Interviewer: The target is a DUF86 domain-containing protein from the Rhizobium/Agrobacterium group.

Target sequence: MKEDGLLSYLDDMRLAANKARLFLRGINEQEFNADERTQMAIMMALALIGEAASRIDTLYPAFVSDHPEIAWSKIRAMKNLIAYDHYRAELPLLWRTASVSIPELLDQLDLIRDWHTQGE

Starting minibinder: MKSIKFELLELAEELLSSDISSEKVIKLFIKLIKKYIKVANGDGSESDEEEVRKLVREVVKALNKQ

In silico complex, binder last:
Amino acid sequence: MKEDGLLSYLDDMRLAANKARLFLRGINEQEFNADERTQMAIMMALALIGEAASRIDTLYPAFVSDHPEIAWSKIRAMKNLIAYDHYRAELPLLWRTASVSIPELLDQLDLIRDWHTQGE
Amino acid sequence: MKSIKFELLELAEELLSSDISSEKVIKLFIKLIKKYIKVANGDGSESDEEEVRKLVREVVKALNKQ
């Protein structure tokens, strides 16, 4: 049986995570710290990723329990970790999240999508 | 009709493709993100959702002016 709501939230996460990865293409940490446009685009993507993860946790807790390979609490925290008025003090966290955690999430989401797609 | 989440991602892409890094645009983006998160946390109302869409339009206008 297809879980349209869950798949929609997973697609939202994948889309936002893919965009975040593309936003950082060719950019190192020093360049990121100097580019407010990239910082804002990343903050937007992280907010969307974290919101989708929060919806999945609330509406589909069994799915969360079944997929411990995904760091759900860390991902949910993405939308609330950054103090928006003080984002400049959080740039190292923002960089690590976008440059390390997002590629890891994408790999995990690709495995889940392939599994569910084959089961349709 | 595009979902608000898709519009927000397109707006982020437009920011990156622009020559704009003005304080006005940055402050509007931060205000937009904060309002969206309020709605996402379940603290938002229909008027807050309308304000998110209003802020999107304000950012688009600011990007087009510069």

Designer: Every structure and outcome here is a computed prediction, untested by experiment.

Interviewer: Is binding enhanced by mutating the binder's Glu23 to Asn, Phe29 to Met and Lys34 to Arg?

Designer: No, predicted binding is essentially unaltered, so the starting design remains the parent. In helix 2, Arg34 preserves the salt bridge to target Asp85, while Met29 keeps target Met40 but loses Met44. Neither residue at 23 makes a lasting contact.

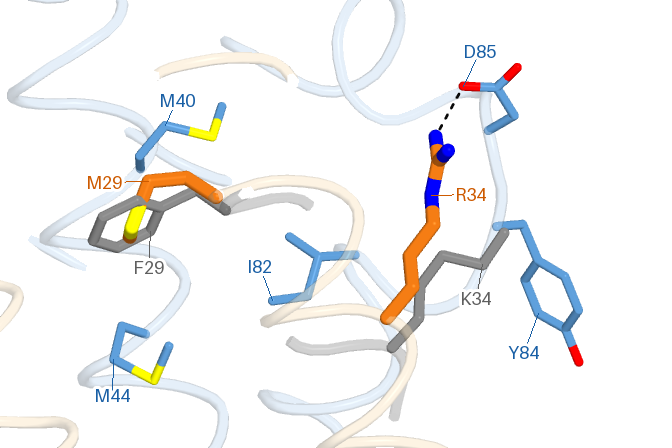
Lys34 to Arg and Phe29 to Met near target Met40, Met44 and Asp85, with old side chains gray, new ones orange and target residues blue. These views use one predicted model apiece and draw its polar contacts as dashes; some don't hold up in repeat predictions, and the text doesn't count them.

Interviewer: I need a binder at least as good as the parent. Does Lys5 to Arg, Lys34 to Arg and Ile37 to Phe clear that bar?

Designer: No, it is predicted to fall short. Arg5, in helix 1, retains salt bridges to target Asp12 and Glu51 but comes near target Arg55, which may repel it. Phe37 loses isoleucine's contact with target Tyr84, while Arg34 behaves like the lysine.

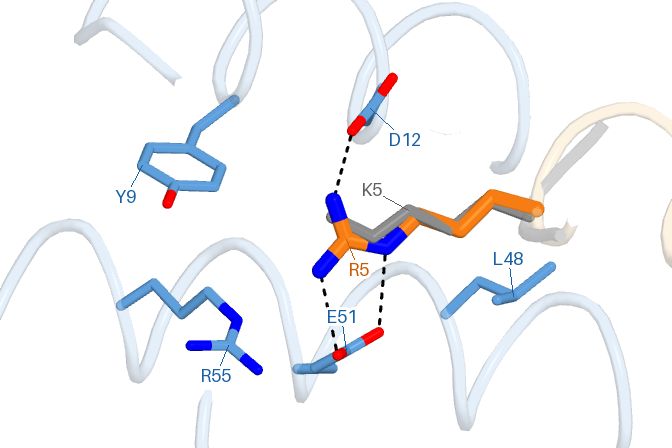
Lys5 to Arg beside target Asp12, Glu51 and Arg55.

Interviewer: With Leu16 to Phe, Glu23 to Trp and Leu32 to Gly, would the binder lose grip?

Designer: Yes, its predicted grip loosens greatly, and no reliable bound structure emerges. Leu16 nestles among target Phe23, Arg37, Thr38 and Ala41, where a ring may not fit. Glycine removes Leu32's contact with target Met44 and could weaken helix 2.

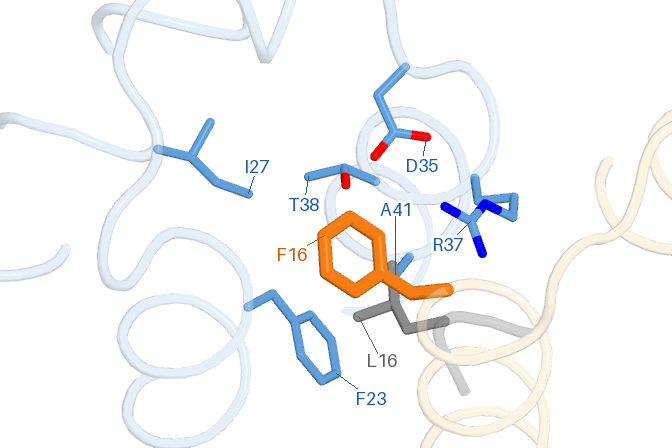
Leu16 to Phe, laid onto the parent's pose, near target Phe23, Arg37, Thr38 and Ala41.

Interviewer: Does binding rise after Lys5 to Arg, Leu8 to Phe and Phe29 to Trp?

Designer: No, predicted binding falls. Arg5 again approaches target Arg55, and now loses target Glu51. Both new rings keep their predecessors' partners, and Trp29 adds a hydrogen bond to the target's Met40 backbone. However, binder Ala12 and Ile30 lose contacts with the target's methionines, perhaps through crowding.

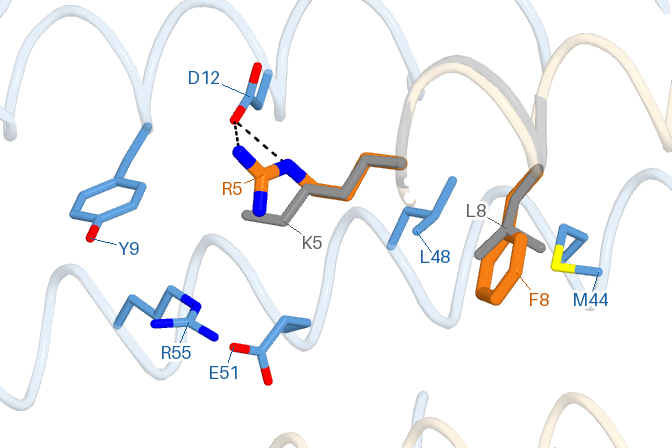
Lys5 to Arg and Leu8 to Phe near target Met44, Leu48, Glu51 and Arg55.

Interviewer: Do Ser21 to Asp, Ile33 to Leu and Tyr36 to Val damage the interface?

Designer: No, they are predicted to benefit binding, and this variant becomes the parent. Leu33 adds target Met40 to its contacts with Met43, Met44 and Tyr84, and Val36 trades target Leu48 for Met44. Asp21, in the loop, has no stable partner. Better hydrophobic packing around the methionines is a plausible cause.

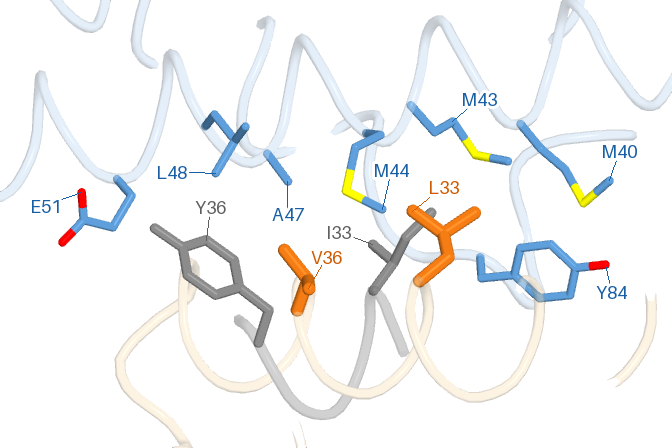
Ile33 to Leu and Tyr36 to Val near target Met40, Met43, Met44 and Leu48.

Interviewer: Is binding enhanced by Glu13 to Gln, Leu15 to Gln and Ile37 to Leu?

Designer: No, predicted binding is greatly diminished. In helix 1, Gln13 reduces a salt bridge with target Lys19 to a hydrogen bond. Gln15 forms hydrogen bonds with target Arg37 but gives up packing against target Met40, and Leu37 exchanges target Tyr84 for Ala47. The new polar contacts apparently cannot repay those losses.

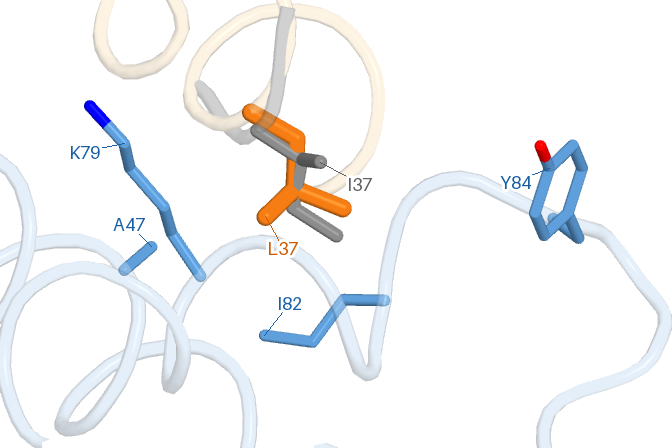
Ile37 to Leu near target Ala47, Ile82 and Tyr84.

Interviewer: Does the variant with Leu15 to Val and Asn41 to Glu at least match the parent?

Designer: No, it falls far short in the prediction. Val15 only grazes target Arg37 and Met40, suggesting that leucine's reach matters. Glu41, in helix 2, lies closer to target Lys79 but forms no salt bridge. Binder Leu33 and Lys34 also lose target Tyr84.

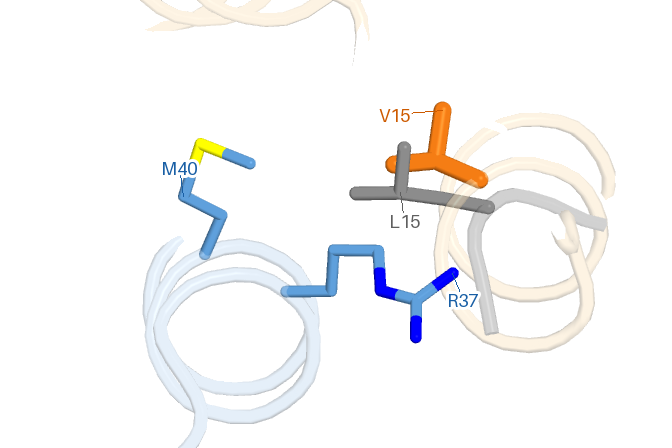
Leu15 to Val beside target Arg37 and Met40.

Interviewer: Would Ala12 to Ile, Leu15 to Asp and Leu33 to Arg loosen the grip?

Designer: Yes, the modelled grip loosens severely, leaving no trustworthy pose. Ala12 fits against target Phe23, Ala41 and Met44, probably with little room to spare. The other two mutations put charges where leucines cover target methionines, and burying charge is generally costly.

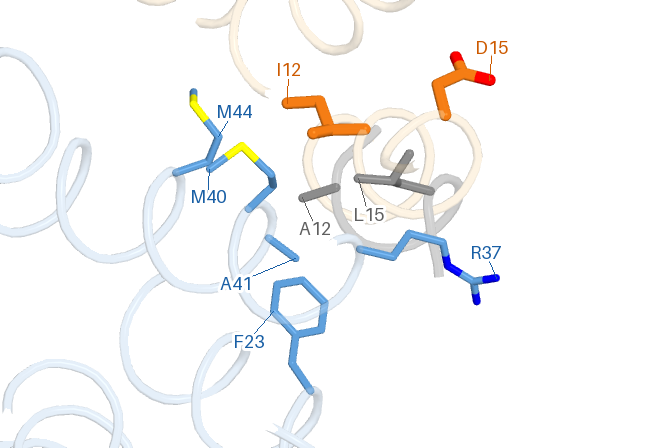
Ala12 to Ile and Leu15 to Asp near target Phe23, Arg37, Met40, Ala41 and Met44.

Interviewer: Does binding rise after Ile26 to Met and Phe29 to Met?

Designer: No, predicted binding falls steeply. Met26, in helix 2, gains target Glu36 and Met40, and Met29 keeps both of phenylalanine's partners. Elsewhere, binder Leu33 loses target Tyr84 and binder Val36 loses target Met44, but the contacts don't readily explain so large a drop.

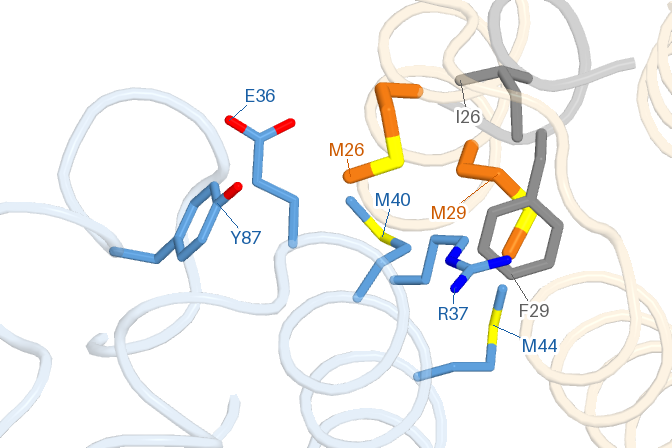
Ile26 to Met and Phe29 to Met near target Glu36, Met40 and Met44.

Interviewer: Is the interface harmed by Asp21 to Leu, Val36 to Tyr and Ala40 to Met?

Designer: No, predicted binding benefits, making this the new parent. Leu21 gives the loop a hold on target Arg37 and Met40. The restored Tyr36 leaves target Met44 to span Ala47, Leu48 and Glu51, and binder Met40 also rests against that glutamate. Broader coverage may help, although the pose shifts too, which makes credit hard to assign.

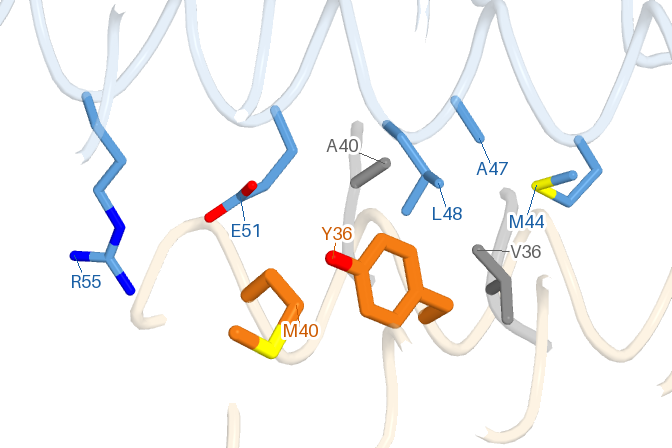
Val36 to Tyr and Ala40 to Met near target Ala47, Leu48 and Glu51.

Interviewer: Do Leu9 to Val, Leu21 to Met and Ile26 to Gln enhance binding?

Designer: No, predicted binding is sharply diminished. Val9, in helix 1, swaps target Leu48 for Lys19, while Met21 adds target Glu36. Gln26 hydrogen-bonds to target Tyr87 but loses Tyr84, and binder Glu23 loses its links to target Tyr84 and Arg88. A polar side chain may suit this aromatic patch poorly.

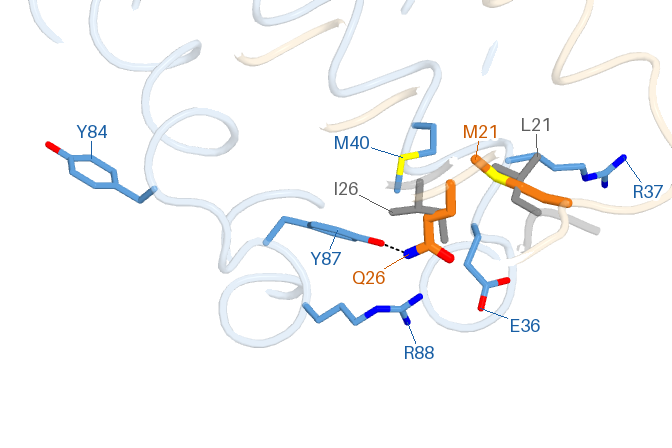
Ile26 to Gln and Leu21 to Met near target Glu36, Met40, Tyr84 and Tyr87.

Interviewer: Does Glu23 to Pro with Phe29 to Leu clear the parent's bar?

Designer: No, it is expected to fall short. In this parent, Glu23 hydrogen-bonds to target Tyr84 and forms a salt bridge with target Arg88. Proline forfeits both, though it avoids the like charge of target Glu36. Leu29 keeps target Met40 but no longer reaches Met44.

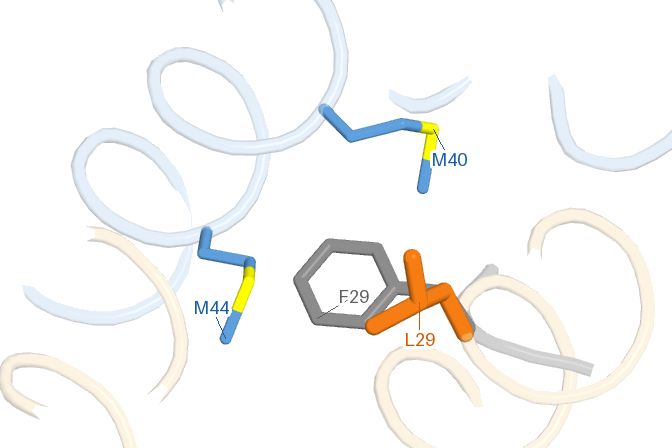
Phe29 to Leu beside target Met40 and Met44.

Interviewer: Would the binder lose grip with Leu21 to Gln, Ile26 to Val and Ile30 to Tyr?

Designer: Yes, its predicted grip loosens. Gln21 loses target Met40, and the shorter Val26 misses target Tyr84 and Tyr87. Tyr30, in helix 2, hydrogen-bonds to the target backbone at Ile82 and Tyr84 but packs less widely than isoleucine. Lost hydrophobic contact seems to outweigh those bonds.

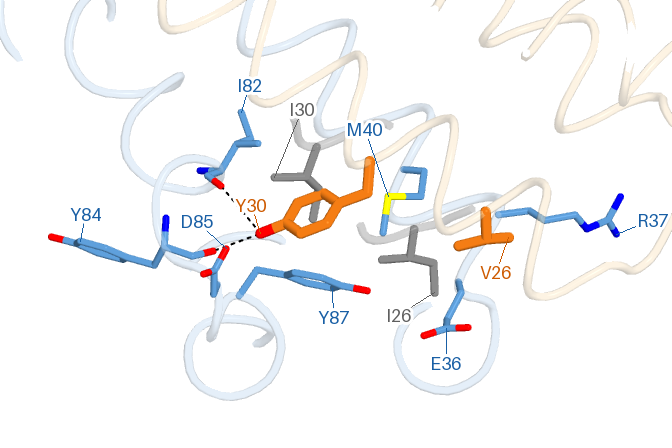
Ile30 to Tyr and Ile26 to Val near target Met40, Ile82, Tyr84 and Tyr87.

Interviewer: Does binding rise after Lys5 to Phe and Asp43 to Gly?

Designer: Yes, predicted binding rises, and both mutations are carried forward. Phe5 gives up the salt bridge to target Asp12 but lies against that residue and target Ala16 and Leu48. Gly43, in a loop, makes a backbone hydrogen bond to target Arg55, where aspartate had no lasting contact. Either the nonpolar cover or the more flexible backbone could be responsible.

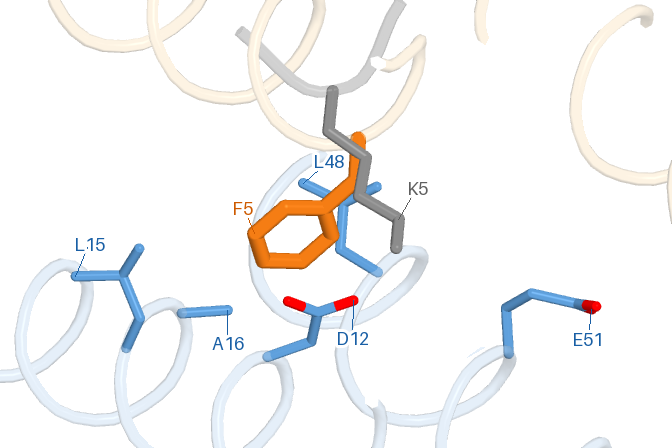
Lys5 to Phe near target Asp12, Ala16 and Leu48.

Interviewer: Do Leu16 to Ala and Ile20 to His damage the interface?

Designer: No, predicted binding holds, and the parent stays. Ala16 keeps only target Phe23, losing Arg37, Thr38 and Ala41, so leucine's extra contacts seem dispensable. In the loop, His20 just brushes target Arg37, as isoleucine does.

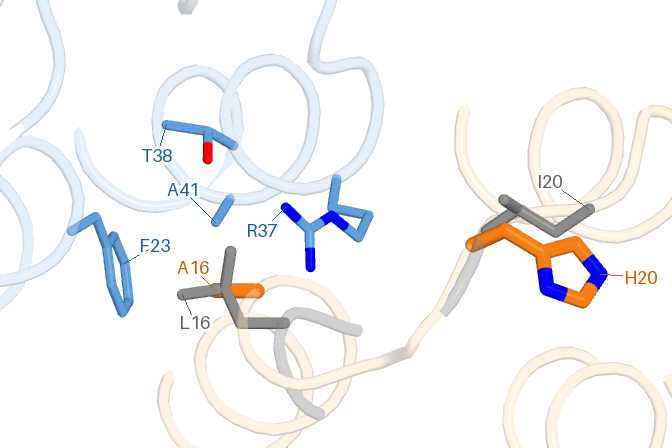
Leu16 to Ala and Ile20 to His near target Phe23, Arg37, Thr38 and Ala41.

Interviewer: Is binding enhanced by Met1 to Ser, Leu16 to Ala and Ser18 to Ala?

Designer: No, predicted binding is essentially unaltered, so these are not kept. Ala16 again touches only target Phe23, and position 1 has no partner either way. The loop's Ala18 preserves the hydrogen bond to target Arg37, which uses the backbone and so needs no hydroxyl.

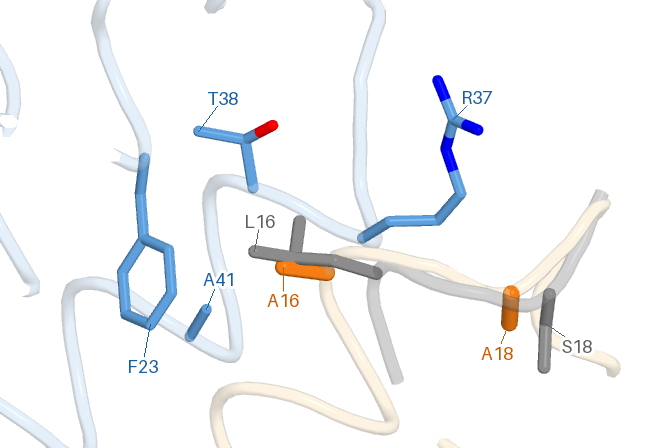
Leu16 to Ala and Ser18 to Ala near target Phe23 and Arg37.

Interviewer: Which design is best overall?

Designer: The variant that introduces Phe5 and Gly43, which also inherits Leu21, Leu33 and Met40. Its modelled interface is confident, and its predicted binding is far better than the starting design's.

Final sequence: MKSIFFELLELAEELLSSDILSEKVIKLFIKLLKKYIKVMNGGGSESDEEEVRKLVREVVKALNKQ

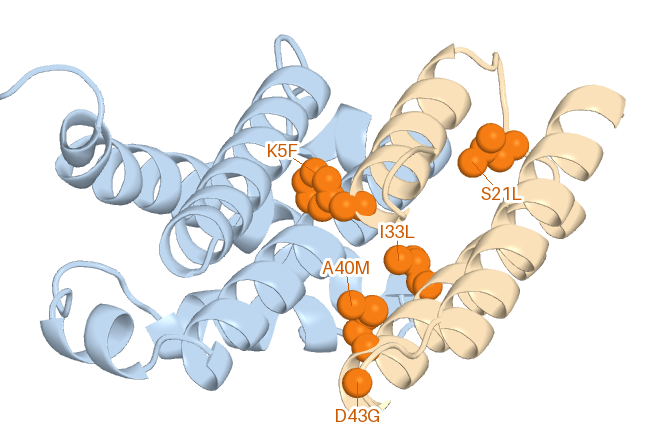
The final complex, with the target pale blue, the binder pale orange and side chains that differ from the start as orange spheres.

Interviewer: What does this target want from a binder?

Designer: The predictions favor hydrophobic cover over target Met40, Met43, Met44 and Leu48. On the binder, that means leucines at 8, 9, 15, 21, 32 and 33, aromatic rings at 5, 29 and 36, and isoleucines at 26 and 30 toward the target's tyrosines and at 37 toward its Lys79. Around that core, binder Glu13, Glu23 and Lys34 pair with target Lys19, Arg88 and Asp85, while the backbone at binder positions 18 and 43 bonds to target Arg37 and Arg55. Binder position 12 is probably best kept small, and 16 accepts leucine or alanine.

They disfavor arginine at binder position 5, shorter or polar replacements at 15 and 26, extra bulk at 16, charge over the methionines, and trading packing for hydrogen bonds. Since every variant combines mutations, these preferences for individual positions remain inferences.